The target is a DUF3168 domain-containing protein from an uncultured Caudovirales phage.

Target sequence: MNITQLRDAINTLLTDSPSLLGIYTLPNATTTPAIYVVGRQSVPSEWKVTGLEVTMREFPERLPTAMMGTVRVLQQWEAVMVQYTASGTSLADAMDRMVRRFPDATVRYFPGDDVAYERCRFIIPDMTVRNLYPAV

Starting binder, the first working design: SNLFDLIIEAFRVLREMLREVKKGGKDPERYERLKEEAKRLGREVEEALKESSQSEEFREYIEEEGKERFERIERRYREIKS

In silico complex, binder last:
């Protein structure tokens, strides 16, 4: 599985009935689901977000191994859900769906305050990939 | 409601307690009501976490974060009332 397949799975999960995913409004007034894979480019600053935003990135972890001269890379992905201007309980419901779909993920909830929006972070391991690489 | 509804509600009540402190503690009866609600929700969250499939690390984080915020708010409130 790759990050594009994961993005599509999360998009489907969160837009199932009832839809919990927010929208981006582009400068030309078109809209798109508020889910974005961060790579070389971050979310464009001119895009307006309404509701729940999901941003995703590669989050690999290097692990020591018992084999001399090798390292193990655990493929992982980070998904951050930020609740901007949603009414009701959409973050809580989204978290519930995510935990049920990705039971091996590490989840952390961050309460909002005067300067920061309420959000949560999922670190989702790729349970199908176990790679050994030269340590050098 | 689900586990995360309880967790979010508990932190919402803590935010309301802090808001009363920022207003200078002018409504002590409301503060005490919020404090009792926060304690009740804390117990409900603790029980819900024990019944959930969430990791021990998640449970400890939520409980420690809630406790730290509650104690910090209480210290600020006592300073205003001294």
């Amino acid at each position: 599985m790759n990050i594009t397949q994961l993005r599509d799975a999360i998009n489907t999960l969160l837009t199932d009935s009832p839809s919990l995913l927010g929208i981006y409004t582009l400068p030309n007034a078109t809209t798109t689901p508020a889910i974005y894979v961060v790579g070389r480019q971050s979310v464009p600053s001119e895009w307006k977000v309404t509701g729940l935003e999901v941003t995703m990135r590669e989050f690999p972890e290097r692990l020591p191994t018992a084999m001399m001269g090798t390292v193990r890379v655990l493929q992982q992905w980070e998904a951050v859900m930020v609740q901007y201007t949603a009414s009701g309980t959409s973050l809580a419901d989204a978290m519930d769906r995510m935990v049920r779909r990705f039971p091996d993920a590490t989840v952390r909830y961050f309460p909002g305050d005067d300067v920061a929006y309420e959000r949560c972070r999922f670190i989702i391991p790729d349970m199908t990939v176990r790679n050994l690489y030269p340590a050098v | 409601s689900n586990l995360f509804d309880l967790i979010i509600e508990a932190f919402r009540v803590l935010r309301e307690m802090l808001r009363e402190v920022k207003k200078g503690g002018k409504d002590p009866e409301r503060y005490e009501r919020l404090k009792e609600e926060a304690k009740r929700l804390g117990r409900e969250v603790e029980e819900a976490l024990k019944e959930s499939s969430q990791s021990e690390e998640f449970r400890e984080y939520i409980e420690e974060e809630g406790k730290e915020r509650f104690e910090r708010i209480e210290r600020r409130y006592r300073e205003i009332k001294s």

The structures, contacts and binding effects described here all come from computational models, and none has been tested by experiment.

## F11R

This variant replaced Phe11, in the binder's helix 1, with arginine. The change is predicted to be strongly deleterious against the starting binder, which remained the working design. Phe11 had packed against the target's Tyr109 and Pro111. With arginine, the model gave no reliable placement, so no new contacts can be described. A likely reason is that a charged side chain suits this aromatic, nonpolar patch poorly.

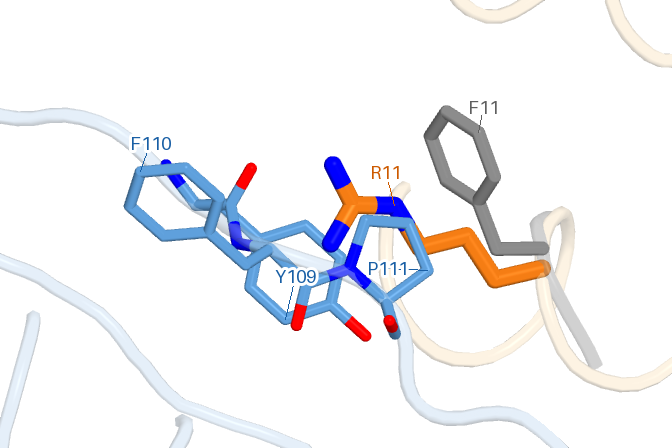
Close-up of F11R, laid onto the earlier design's pose, with the old side chain in gray, the new one in orange and the target's Tyr109, Phe110 and Pro111 in blue. Here and below, any dashes link polar atoms that lie close in one sampled model; the text goes by what most predictions agree on, which may be fewer bonds.

## E9Q

Here Glu9, also in helix 1, became glutamine, which is similar in size but uncharged. Predicted affinity was higher than for the starting binder, so E9Q was carried forward into the working design. Neither the glutamate nor the glutamine made a steady contact with the target, and the contacts therefore do not explain the gain.

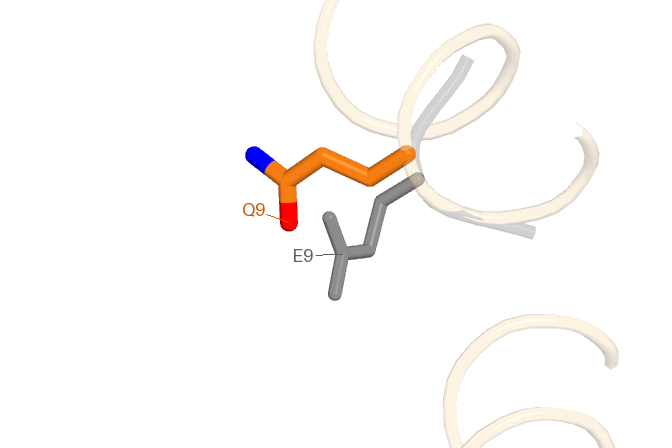
Close-up of E9Q, where no target residue is close enough to be drawn.

## R69L

Arg69, in the binder's helix 3, was changed to leucine. The variant was inferior by the score to the working design, which stayed as it was. Arg69 had packed on the target's Pro111, and Leu69 held no steady contact. Elsewhere, the binder's Arg12 now packed on the target's Ser87, and its Arg15 hydrogen-bonded to the backbone of the target's Gly112. Those additions evidently did not make up the deficit, perhaps because leucine is too short to replace arginine's reach.

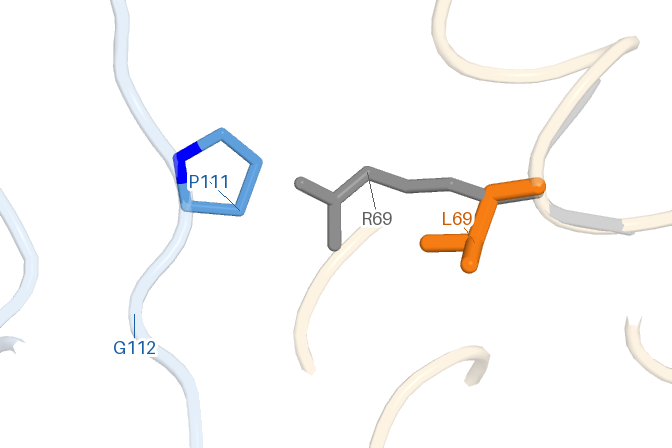
Close-up of R69L, with the target's Pro111 and Gly112.

## I8V

Ile8, in helix 1, was trimmed to valine. The change is predicted to be neutral, and the working design kept its isoleucine. Ile8 had packed on the target's Leu91, Ala92 and Tyr109; Val8 kept Ala92 and Tyr109 but lost Leu91. A hydrogen bond between the binder's Asn2 and the target's Asp93 also disappeared. Valine is smaller but still nonpolar, which may be why so little was lost.

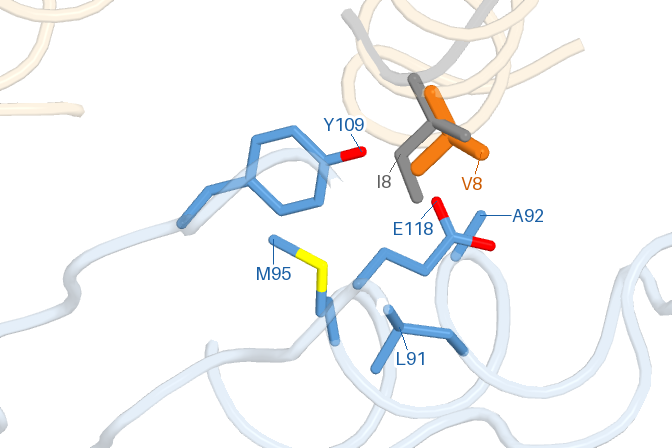
Close-up of I8V, with the target's Leu91, Ala92 and Tyr109 among the residues drawn.

## F4S

In this variant Phe4, near the start of helix 1, became serine. Predicted affinity fell sharply relative to the working design, which was retained. Phe4 had packed against four target residues, Ala92, Met95, Asp96 and Val99, while the serine version had no dependable modelled pose. Serine is small and polar, so it probably could not fill the space the ring had occupied.

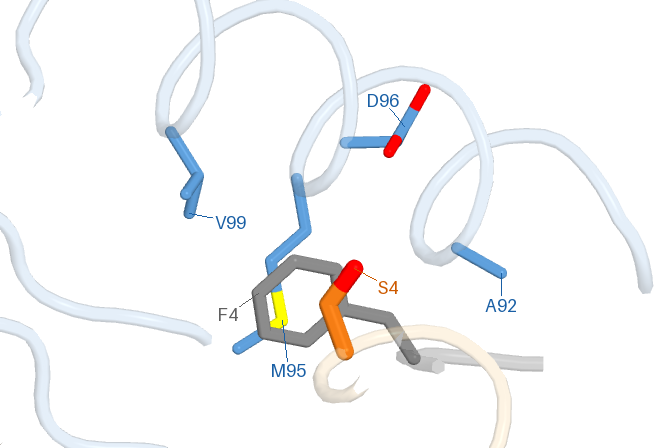
Close-up of F4S, with the target's Ala92, Met95, Asp96 and Val99.

## F11N

Position 11 changed again, this time from phenylalanine to asparagine. This is expected to reduce affinity greatly, and the working design did not change. The packing of Phe11 on the target's Tyr109 and Pro111 had no reliable counterpart in the variant's model. Since asparagine carries no charge, the earlier arginine result probably was not a matter of charge alone; both replacements gave up a nonpolar ring.

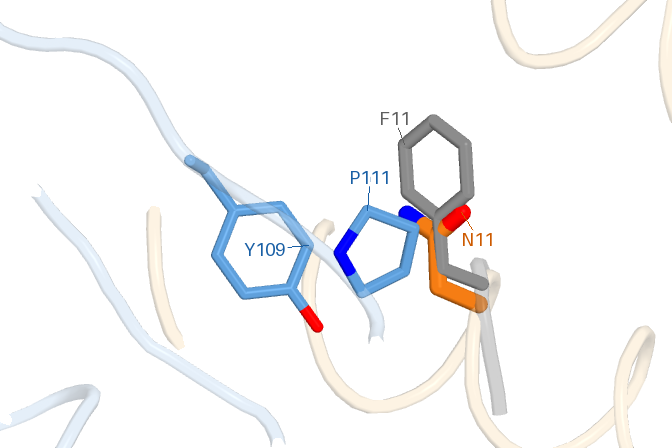
Close-up of F11N, with the target's Tyr109 and Pro111.

## Y61P

Tyr61, in the early part of helix 3, was replaced by proline. The variant is predicted to be beneficial, and Y61P joined E9Q in the working design. This is surprising from the contacts: Tyr61 had packed on the target's Arg108 and hydrogen-bonded to the backbone of its Tyr109, whereas Pro61 only grazed Arg108. The bond between the binder's Asn2 and the target's Asp93 was lost too, while the binder's Arg69 gained a hydrogen bond to the backbone of the target's Gly112. That one gain hardly accounts for the result, which stays unexplained.

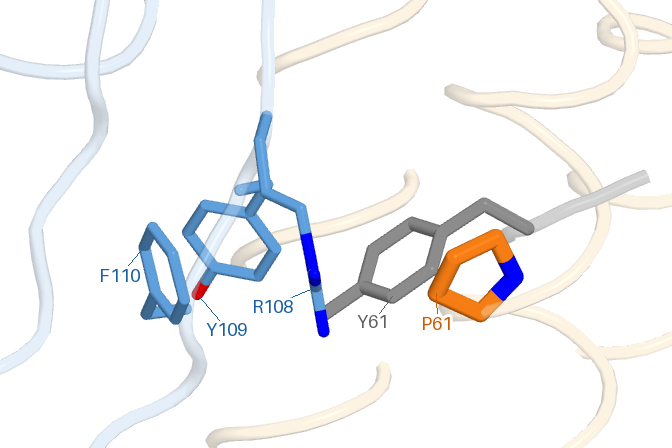
Close-up of Y61P, with the target's Arg108, Tyr109 and Phe110.

## D5I

Asp5, in helix 1, became isoleucine. Predicted affinity was lower than for the working design, which kept the aspartate. Asp5 had made only a slight contact with the target's Ala92, and Ile5 made similarly slight ones with Ala92 and Asp93. So small a difference does not explain the loss.

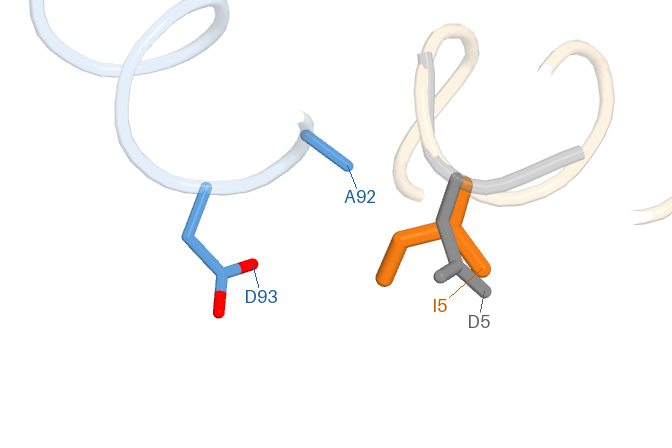
Close-up of D5I, with the target's Ala92 and Asp93.

## N2M, E57K and R69V

Three changes came together: Asn2 to methionine in the loop before helix 1, and Glu57 to lysine and Arg69 to valine in helix 3. The combination is predicted to be strongly deleterious, and none of it entered the working design. Beforehand, the binder's Asn2 had packed on the target's Asp96, Glu57 had lightly touched Thr106, and Arg69 had packed on Pro111 and bonded to the backbone of Gly112. The variant had no trustworthy pose. Losing Arg69 may have contributed, as R69L alone had also scored lower, but the three effects cannot be separated.

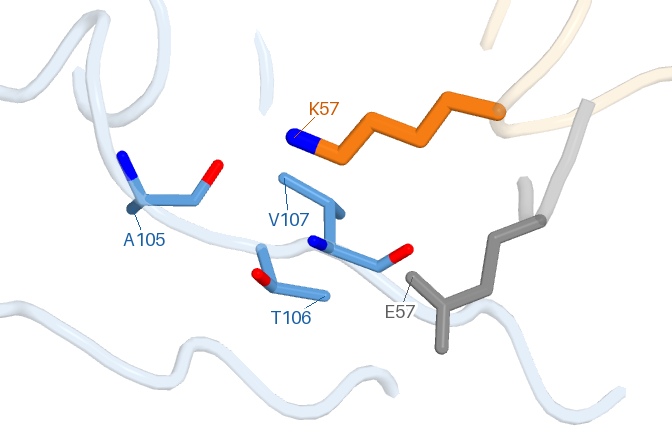
Close-up of E57K, laid onto the earlier design's pose, with the target's Ala105, Thr106 and Val107.

## F4N, R12A and L18F

This variant joined three helix 1 changes: Phe4 to asparagine, Arg12 to alanine and Leu18 to phenylalanine. By the score it was far inferior to the working design, which stood unchanged. Phe4 had packed on the target's Ala92, Met95, Asp96 and Val99. Arg12 had packed on Ser87, bonded to the backbone of Gly88 and formed a salt bridge with Glu118, while Leu18 had no steady contact. No reliable pose replaced these. Removing the Phe4 ring is a plausible contributor, given F4S, though the shares remain unknown.

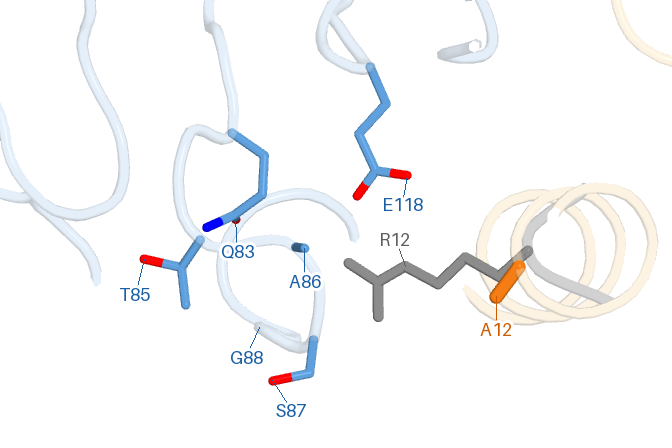
Close-up of R12A, laid onto the earlier design's pose, with the target's Ser87, Gly88 and Glu118 among the residues drawn.

## F58D

Phe58, in helix 3, was changed to aspartate. A large drop in predicted affinity followed, and the working design kept Phe58. The phenylalanine had packed on the target's Val107, which Asp58 scarcely reached. A negatively charged side chain is probably a poor partner for a nonpolar valine.

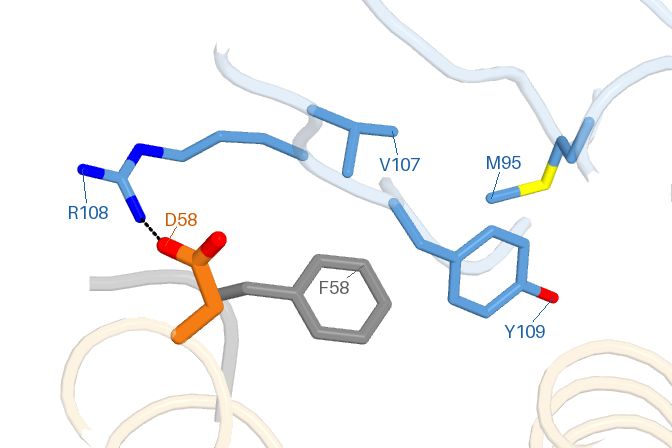
Close-up of F58D, with the target's Met95, Val107, Arg108 and Tyr109.

## F11L

Phe11 was this time replaced by leucine, which is nonpolar but has no ring. The change is expected to reduce affinity greatly, so the working design was left alone. Once more, the contacts of Phe11 with the target's Tyr109 and Pro111 gave way to a model without a dependable pose. Taken with the arginine and asparagine variants, this suggests that nonpolar character alone is not enough here and that the aromatic ring matters.

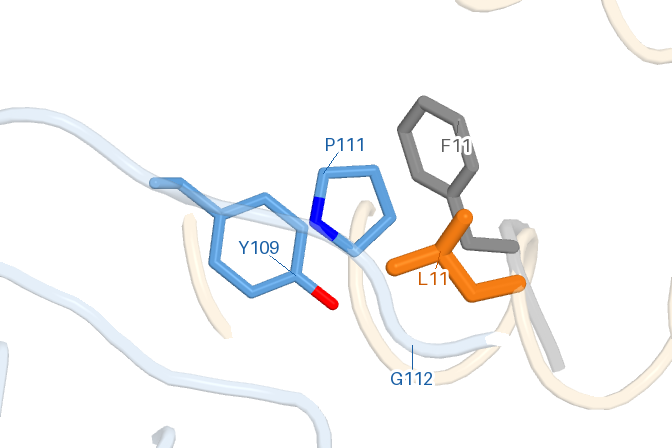
Close-up of F11L, laid onto the earlier design's pose, with the target's Tyr109, Pro111 and Gly112.

## D5S, L18Y and R69E

Three changes were combined: Asp5 to serine and Leu18 to tyrosine in helix 1, and Arg69 to glutamate in helix 3. The variant is predicted to be much worse than the working design, which did not change. Ser5 kept the slight contact with the target's Ala92, and Tyr18 gained a faint one with Asp114. Glu69, however, lost both the packing on Pro111 and the hydrogen bond to the backbone of Gly112. Reversing the charge at position 69 may have hurt, but no single change can be blamed.

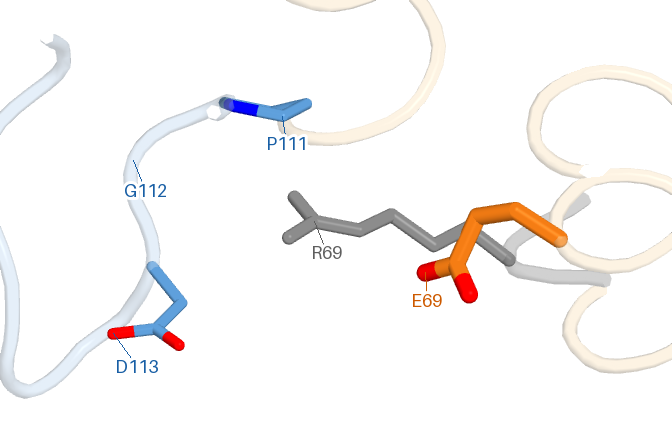
Close-up of R69E, with the target's Pro111, Gly112 and Asp113.

## R12N

Arg12, in helix 1, became asparagine. The score was about level with that of the working design, so the change is predicted to be neutral, and Arg12 was kept. That is notable, because Asn12 had no steady contact, while Arg12 had packed on the target's Ser87, bonded to the backbone of Gly88 and paired with Glu118. These contacts, though numerous, seem to add little to the prediction.

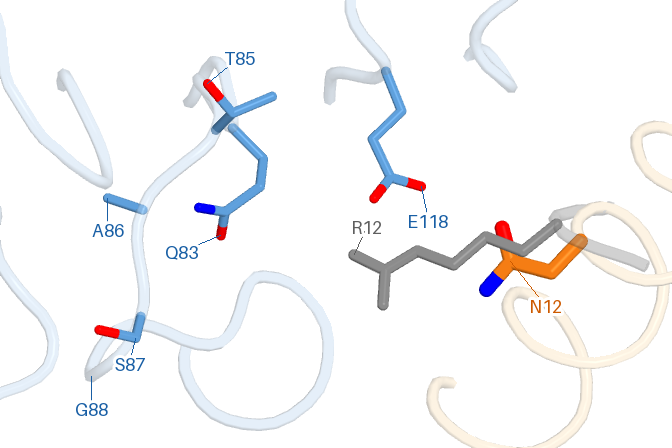
Close-up of R12N, with the target's Ser87, Gly88 and Glu118 among the residues drawn.

## D5V

Asp5 was changed to valine. The variant is predicted to be deleterious, and the working design held on to its aspartate. On contacts alone it looked improved: Val5 packed on the target's Ala92, which Asp5 had only brushed, and the binder's Asn2 regained its hydrogen bond to the target's Asp93. The contacts do not explain why the score fell.

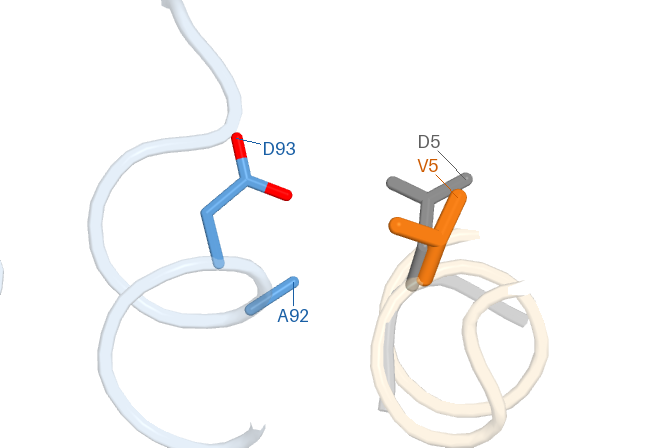
Close-up of D5V, with the target's Ala92 and Asp93.

## F4W, E57W and I62A

Phe4 in helix 1 and Glu57 in helix 3 both became tryptophan, and Ile62, also in helix 3, became alanine. Predicted affinity was far lower than for the working design, which carried on without these changes. Phe4 had packed on the target's Ala92, Met95, Asp96 and Val99, while Glu57 and Ile62 had made only light contacts with Thr106 and Tyr109. No confident placement emerged for the variant. Tryptophan's greater bulk may not fit where Phe4 sat, but the combination leaves this open.

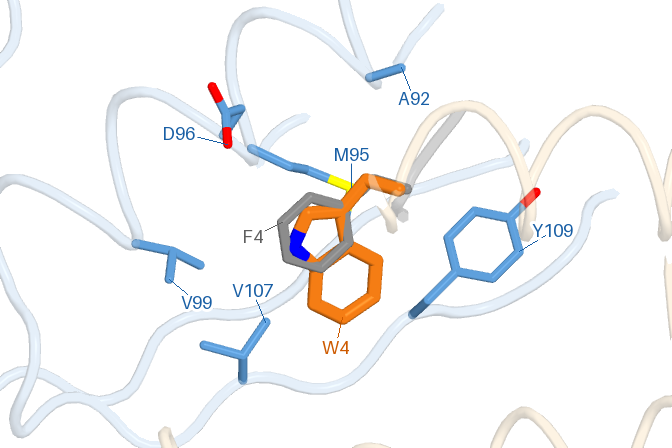
Close-up of F4W, with the target's Ala92, Met95, Asp96 and Val99 among the residues drawn.

## L18R, Q54L and I62V

The changes here were Leu18 to arginine in helix 1, Gln54 to leucine in the loop before helix 3, and Ile62 to valine in helix 3. Together they are predicted to enhance affinity over the working design, and all three were carried forward. Arg18 formed a salt bridge with the target's Asp114, where Leu18 had made no steady contact. Leu54 packed on the target's Val99, which Gln54 had only skimmed, and Val62 lost the light touch on Tyr109. The binder's Asn2 again bonded to the target's Asp93, and its Phe58 now also packed on Met95 and Tyr109. Opposite charges at position 18 and a nonpolar match at 54 are plausible sources of the gain, but their shares are unknown.

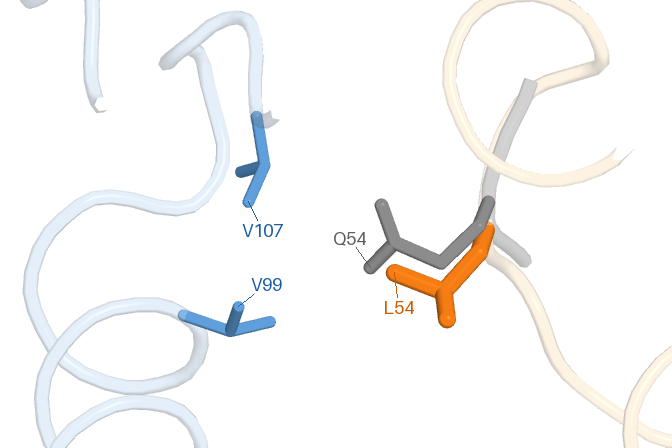
Close-up of Q54L, with the target's Val99 and Val107.

## The final design

The best design combined E9Q, L18R, Q54L, Y61P and I62V, and its predicted affinity was far higher than that of the starting binder.

Final design: SNLFDLIIQAFRVLREMRREVKKGGKDPERYERLKEEAKRLGREVEEALKESSLSEEFREPVEEEGKERFERIERRYREIKS

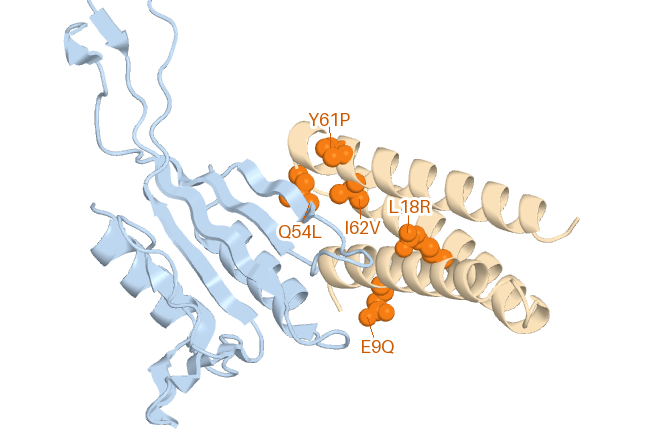
The whole final complex, with the target in pale blue, the binder in pale orange and the side chains that differ from the start as orange spheres.

## What the predictions favor

The predictions favor a binder that sets aromatic rings against the target's nonpolar surface. Phe11, against Tyr109 and Pro111, was the clearest case: arginine, asparagine and leucine each brought a large predicted loss. Phe4, against Ala92, Met95, Asp96 and Val99, should also stay; serine alone was strongly unfavorable, and asparagine and tryptophan appeared only in failing combinations. Phe58 belongs with them, and a negative charge there is best avoided. Position 8 was more forgiving, accepting valine in place of isoleucine.

Around the target's Pro111 to Asp114, positive side chains looked useful. Arg69 is worth keeping, since leucine alone scored lower and valine and glutamate occurred only in poor combinations. Arg18 and Lys22 both paired with Asp114 in the final model, although Arg18 arrived with other changes and Lys22 was never varied. Not every charged contact counted, as Arg12 could become asparagine at little predicted cost.

Some preferences have no clear explanation in the contacts. Asp5 was favored over isoleucine and valine despite lying near the target's Asp93, and glutamine at 9 and proline at 61 each helped alone. Leucine at 54 and valine at 62 have only the support of one successful combination. A contact count is therefore a weak guide here: the predictions favor protecting the aromatic core first, then adding positive charge near Asp114.